# Mutating a minibinder against a putative Se/S carrier protein

The target is the putative Se/S carrier protein-like domain-containing protein of Alkaliphilus metalliredigens.

Target sequence: MSGGDQMYEKLIHQEYYLMVFHSKSYVVQLYQYLRRNYENKFDLISTPCRLKAGCSYSLRFYQLDDLNIIKNILAEQPQHFSTTKGVVYLSQRVNKRRTFTKIETI

Starting binder sequence: NEEEEEEEEEEKELKEIFKKLFKLIEQIIEARSKEGDSEDLEILIAQLAGNIEEMLDYYDFFKDNPELKKQFEKFFAMLEAFLKLN

Predicted structure:
Amino acid sequence: MSGGDQMYEKLIHQEYYLMVFHSKSYVVQLYQYLRRNYENKFDLISTPCRLKAGCSYSLRFYQLDDLNIIKNILAEQPQHFSTTKGVVYLSQRVNKRRTFTKIETI
Amino acid sequence: NEEEEEEEEEEKELKEIFKKLFKLIEQIIEARSKEGDSEDLEILIAQLAGNIEEMLDYYDFFKDNPELKKQFEKFFAMLEAFLKLN
């Protein structure tokens, strides 16, 4: 196994959570708030192609309890919650393949 | 043949990922030339990092394909050069 293969394995997250939103503009605003207030807990990524969610953005996080941060923000802004629906996935690498399992709809 | 069908789907997904990555690089270069609208650049860089990780999910698929492995190596050489300049 080459040195690149060992580095590659260390860079792959075996498990993470992904929240997919339909509204791009809201996700960007939410990410900017999260980055300022909850440093290093949330990443903004393009929604993985396999989820076929169109041209959308997703928030990635690594502890399920951190979903409560997003939920609390949405509860404080109910007008945004009614128009910004989200789906939470558990992302796992199984047999060298990434799988996504829906765990909650908000 | 299930194995052949899985390889075709993975190749299609990987091609889409590379398309996204090259588009993000173009957008970052353009944003940088406009003298630091730092919020747009910051968001684009975060997206690039996340999409690179998505591509790495396919490493086992493309490491044994010389054509795809060469494309992967070209991309990282370009990314490394870009980061050293910035």
């Amino acid at each position: 196994m080459s040195g690149g293969d060992q580095m590659y394995e260390k860079l792959i997250h075996q498990e993470y959570y992904l929240m997919v939103f339909h509204s791009k503009s809201y996700v960007v605003q939410l990410y900017q708030y999260l980055r300022r207030n909850y440093e290093n807990k949330f990443d903004l990524i393009s929604t993985p192609c396999r989820l076929k969610a169109g041209c959308s953005y997703s928030l990635r996080f690594y502890q399920l309890d951190d979903l409560n941060i997003i939920k609390n923000i949405l509860a404080e802004q109910p007008q945004h919650f009614s128009t910004t629906k989200g789906v939470v996935y558990l992302s796992q690498r199984v047999n060298k393949r990434r799988t996504f399992t829906k765990i909650e709809t908000i | 043949n299930e194995e052949e069908e899985e390889e075709e789907e993975e190749e299609k997904e990987l091609k889409e990922i590379f398309k996204k990555l090259f588009k993000l690089i173009e957008q970052i270069i353009e944003a940088r030339s406009k003298e630091g609208d730092s919020e747009d650049l910051e968001i684009l860089i975060a997206q690039l990092a996340g999409n690179i990780e998505e591509m790495l999910d396919y490493y086992d698929f493309f490491k044994d394909n010389p054509e795809l492995k060469k494309q992967f190596e070209k991309f990282f050489a370009m990314l490394e050069a870009f980061l050293k300049l910035n």

All structures and effects on binding here are computed predictions, not measurements.

1. In the starting binder, Q47 hydrogen-bonds to target S46 and rests against Y57, while D60 pairs with target R93 and touches K96. Is Q47L/D60E worth making? Probably, yes. A gain in binding is predicted, and this variant becomes the incumbent, the design to beat. L47 nestles against target L44, I45 and Y57, a hydrophobic patch that plausibly suits leucine. E60 hydrogen-bonds to target Y8 and forms a salt bridge with K96, though it nears the like-charged D5. Either mutation could supply the gain.

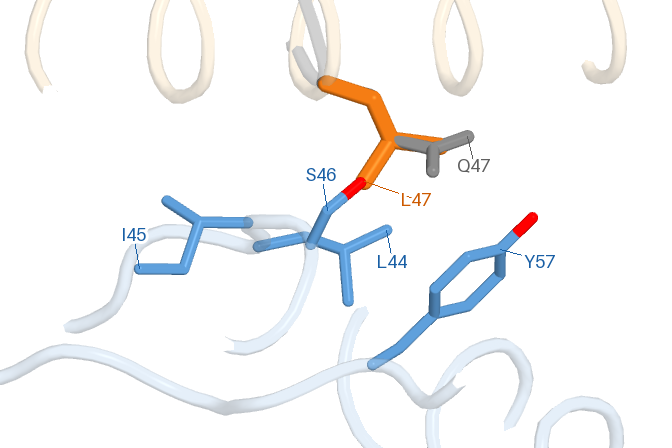
Q47L beside target L44, I45, S46 and Y57, with the old side chain gray, the new one orange and target residues blue. Only one of the repeated predictions is pictured each time, with dashes for its possible hydrogen bonds; only those that persist from model to model count as bonds in the text.

2. Binder E13 and E42 form salt bridges with target R50 and R35, respectively. In which direction does E13A/E42K shift affinity? Neither; predicted affinity is about unchanged, and the incumbent stays. A13 only grazes target C49, and K42 hardly meets target R35. Binder E39 now pairs with that arginine, which may offset part of the loss.

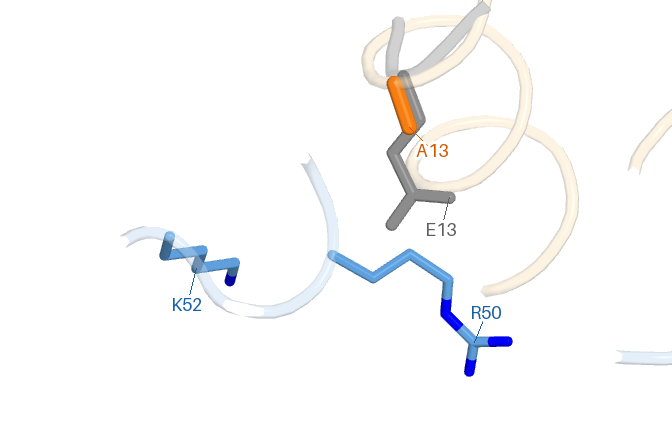
E13A with target R50 and K52.

3. Binder E42 pairs with target R35, and binder Y59 lies against target D5 and Y8. Is E42L/Y59F expected to enhance or reduce affinity? It is expected to do neither, so it is not kept. L42 only brushes target R35, while F59 still meets target Y8. The salt bridge and the tyrosine hydroxyl both appear dispensable.

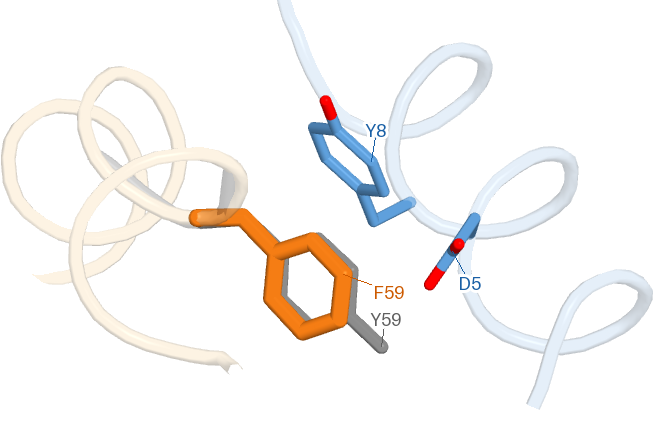
Y59F with target D5 and Y8.

4. Binder K20 hydrogen-bonds to the target's T47 backbone and touches C49; binder E54 sits against target P48 and bonds to the C49 backbone. Would you expect K20L/E54D to destabilise the complex? Yes, a large destabilisation is predicted, and the incumbent stands. L20 finds no lasting contact, and D54 just skims target Y16 and S46. Leucine's side chain cannot hydrogen-bond and aspartate may be too short, so losing both backbone bonds is a likely cause.

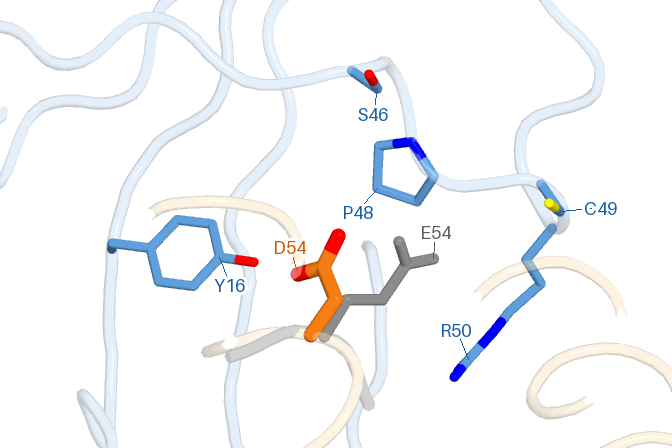
E54D with target Y16, S46, P48, C49 and R50.

5. Binder Y58 hydrogen-bonds to target R50, and binder Y59 touches target D5 and Y8. Will Y58F/Y59K let the binder engage more strongly? No, less strongly by prediction, so it is set aside. F58 scarcely reaches target R50. K59 still meets target Y8, but binder E60 loses its hydrogen bond there. The cost may come from removing the hydroxyl at 58, the ring at 59, or both.

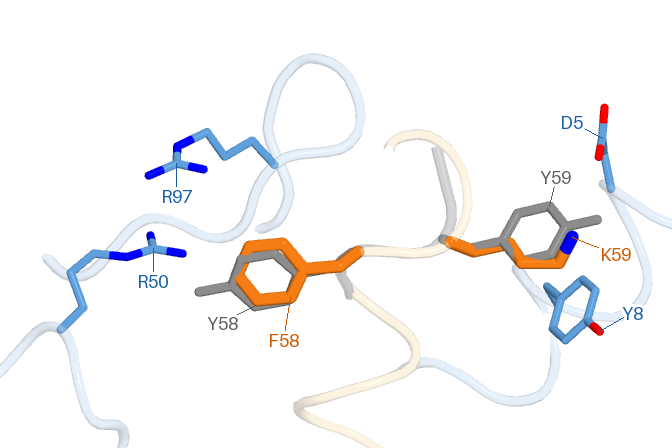
Y58F/Y59K with target D5, Y8, R50 and R97.

6. Binder E54 holds target P48 and C49, while binder D57 forms salt bridges with target R93 and R98. Is E54M/D57Y worth making? Probably not; binding is predicted to fall sharply, and the incumbent remains. The variant cannot be placed reliably on the target, so its contacts are unknown. Replacing two acids with larger, uncharged side chains plausibly removes important polar anchors.

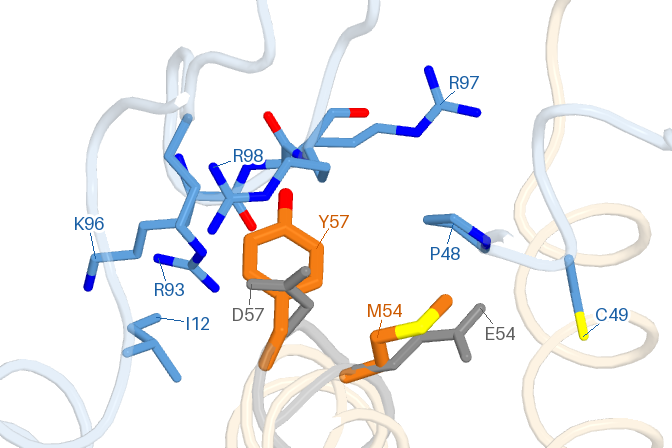
E54M/D57Y laid onto the incumbent's pose, with target I12, P48, C49, R93, K96, R97 and R98.

7. Binder E10 pairs with target R50 and R97, and binder N51 hydrogen-bonds to target S46. Which way does E10D/N51D move affinity? Upward; affinity is predicted to rise, making this the new incumbent. Both aspartates keep those partners. Binder K20 gains a hydrogen bond to target S46, and binder Y58 settles against target R50. A shorter acid at 10 or an added charge at 51 may suit this basic surface, but their effects are not separated.

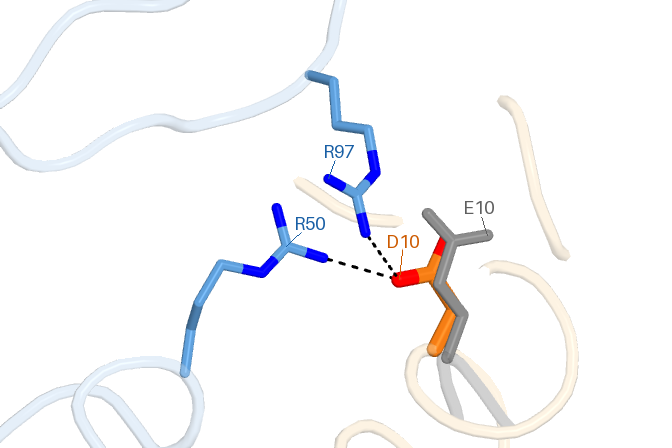
E10D with target R50 and R97.

8. Binder K20 hydrogen-bonds to target S46, whereas binder K69 has no regular partner on the target. Should K20Y/K69E enhance or reduce affinity? It is expected to reduce it greatly and is dropped. Y20 leans on target S46, and E69 stays out of contact. Binder E13 trades its salt bridge with target R50 for bonds to the nearby backbone. Position 20 is the likelier cause, although an indirect effect from 69 is possible.

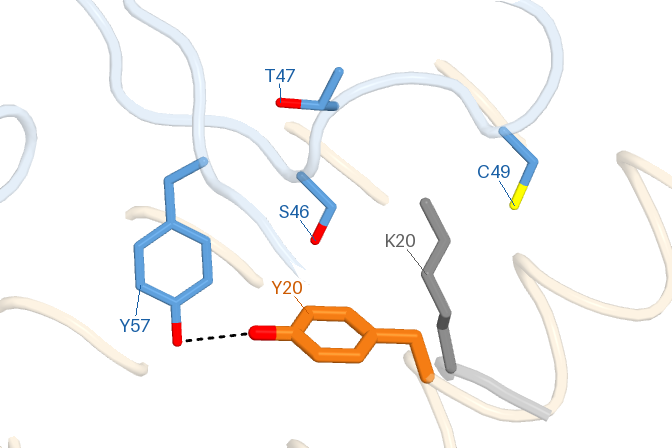
K20Y with target S46, T47, C49 and Y57.

9. Binder E6 pairs with target R97; binder Y59 hydrogen-bonds to target D5 and touches Y8. Would you expect E6D/Y59F to destabilise the complex? No, modelled stability stays about the same, and the incumbent is retained. D6 hardly reaches target R97, and F59 keeps only target Y8. The hydroxyl again seems optional, as does the salt bridge from position 6.

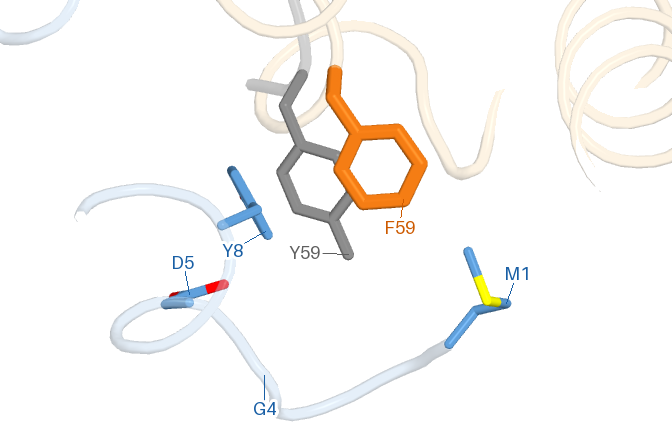
Y59F with target M1, G4, D5 and Y8.

10. Binder L47 fits against target L44, I45 and Y57, and binder L56 against target L11 and I12. Will L47M/L56Q strengthen engagement? No, much weaker binding is predicted, so both leucines stay. M47 keeps the same neighbours and adds target S46, but Q56 merely brushes target I12. Placing a polar amide on that hydrophobic patch is the likelier problem, though methionine may contribute.

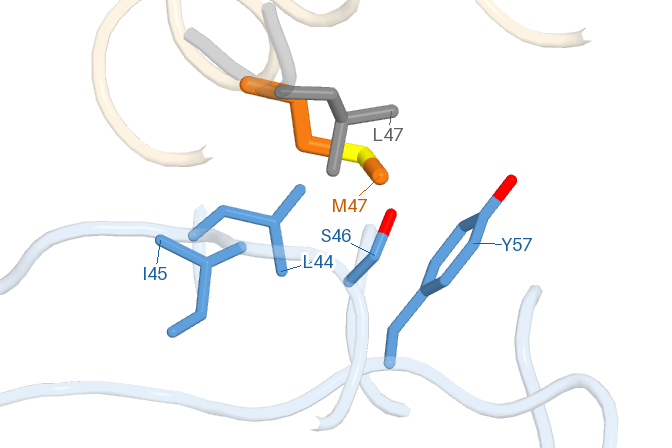
L47M with target L44, I45, S46 and Y57.

11. Binder K20 bonds to target S46, while binder K69 makes no lasting target contact. Is K20R/K69Q worth making? Not for binding; little change is expected, and it is not adopted. R20 rests against target S46 without the hydrogen bond, and Q69 remains uninvolved. Set beside the leucine and tyrosine variants, this suggests that a long, positive side chain at 20 matters more than that particular bond.

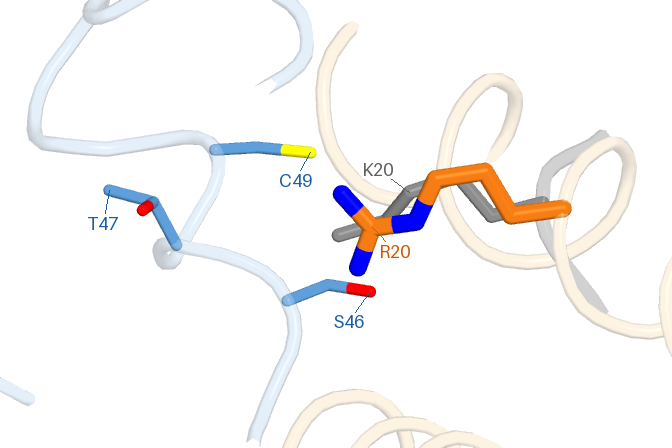
K20R with target S46, T47 and C49.

12. Binder E13 forms salt bridges with target R50 and K52, as binder D57 does with target R93 and R98. In which direction does E13K/D57M shift affinity? Downward; a large drop is predicted, and the incumbent holds. K13 loses regular contact, while M57 lies against target I12, R93, R97 and R98 with no charge to pair. Because an earlier variant tolerates E13A, the loss may reflect the missing D57 charge, repulsion of the new lysine, or both.

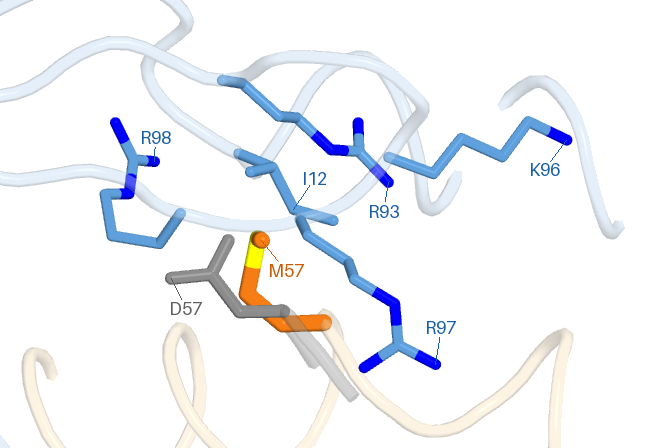
D57M with target I12, R93, K96, R97 and R98.

13. Binder Y58 rests on target R50; binder E60 bonds to target Y8 and K96, close to the target's acidic D5 and E9. Is Y58E/E60V expected to enhance or reduce affinity? It is expected to reduce it and is not kept. E58 pairs with target R93, V60 touches target Y8 and I12, and the binder shifts position. Relief from repulsion apparently fails to repay the lost interactions.

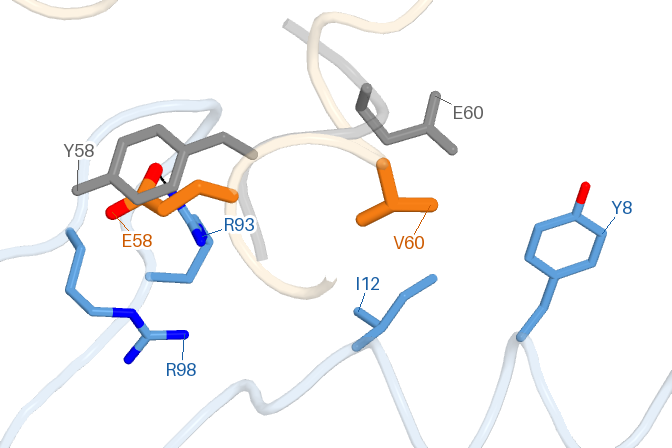
Y58E/E60V with target Y8, I12, R93 and R98, the old binder laid onto the new pose.

14. Binder E53 touches target I12, hydrogen-bonds to H13 and pairs with R60; binder E54 holds target P48 and C49. Would you expect E53D/E54K to destabilise the complex? Yes, severely in the prediction, so the incumbent stays. D53 retains only the bridge to target R60, and K54 bonds instead to the target's S46 backbone. Shortening one acid and reversing the other's charge probably breaks a close polar fit.

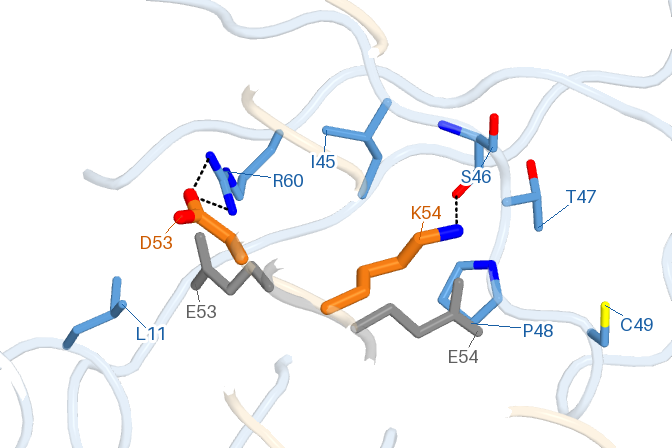
E53D/E54K with target L11, I45, S46, T47, P48, C49 and R60.

15. Binder E6 pairs with target R97, and binder I17 touches target C49. Will E6Q/I17E let the binder engage more strongly? No, weaker binding is predicted, and the variant is discarded. Q6 only grazes target R97. E17 adds a bond to the target's C49 backbone, but target R50 loses its bridges to binder D10 and E13 and pairs with binder E54. Another acid here may upset the existing charge network.

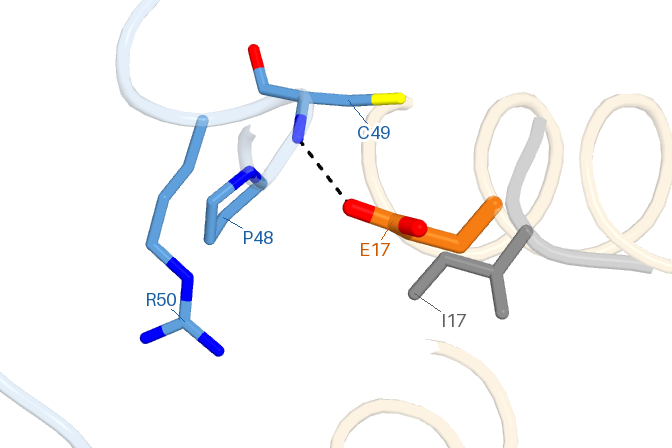
I17E with target P48, C49 and R50.

16. Binder E39 lightly touches target Q32, as binder A46 does target Y31 and L44. Is E39D/A46Q worth making? Not for binding; no real change is expected, and the incumbent stands. D39 remains marginal, and Q46 rests on target L44, apparently adding too little to matter.

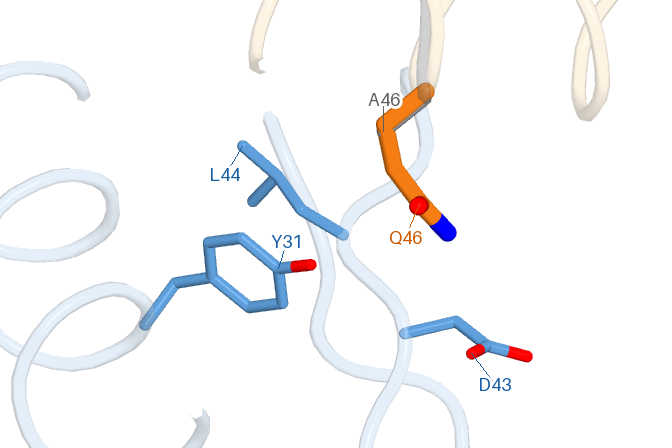
A46Q with target Y31, D43 and L44.

The best design overall is variant 7, which carries E10D/Q47L/N51D/D60E. It is predicted to bind far better than the starting design, and its interface is modelled with confidence.

Final binder sequence: NEEEEEEEEDEKELKEIFKKLFKLIEQIIEARSKEGDSEDLEILIALLAGDIEEMLDYYEFFKDNPELKKQFEKFFAMLEAFLKLN

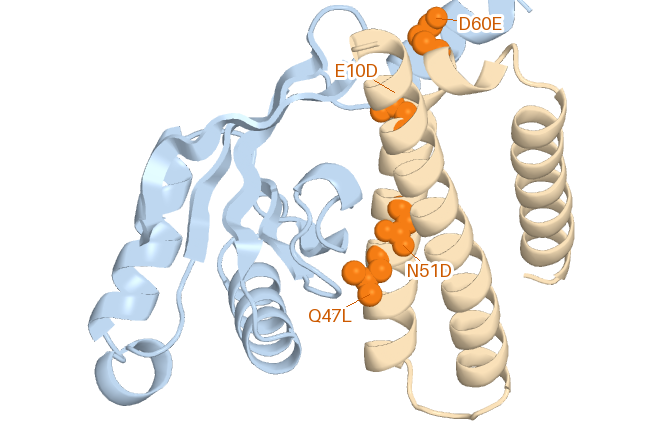
The final complex, with the target pale blue, the binder pale orange and side chains that differ from the start as orange spheres.

The predictions favor a binder whose second helix combines hydrophobic contacts with well-placed acids. Leucine suits position 47, against target L44, I45 and Y57, and position 56, against target L11 and I12. Among the binder's acids, D51 meets target S46, E53 reaches target H13 and R60, E54 holds the target's C49 backbone, D57 pairs with target R93 and R98, and E60 reaches target Y8 and K96. Tyrosine at 58 lies against target R50. On the first helix, the favored pattern is aspartate at 10 for target R50 and R97, isoleucine at 17, and lysine or arginine at 20. Binder positions 6, 39, 42 and 46 look more forgiving, as do alanine at 13 and phenylalanine at 59.

The predictions argue against shortening or replacing the acids at 53, 54 and 57, making 56 polar, removing the positive charge at 20, or introducing lysine at 13 or 59, glutamate at 17 or 58, or valine at 60. Because the mutations come in pairs, each of these single-position preferences remains an inference.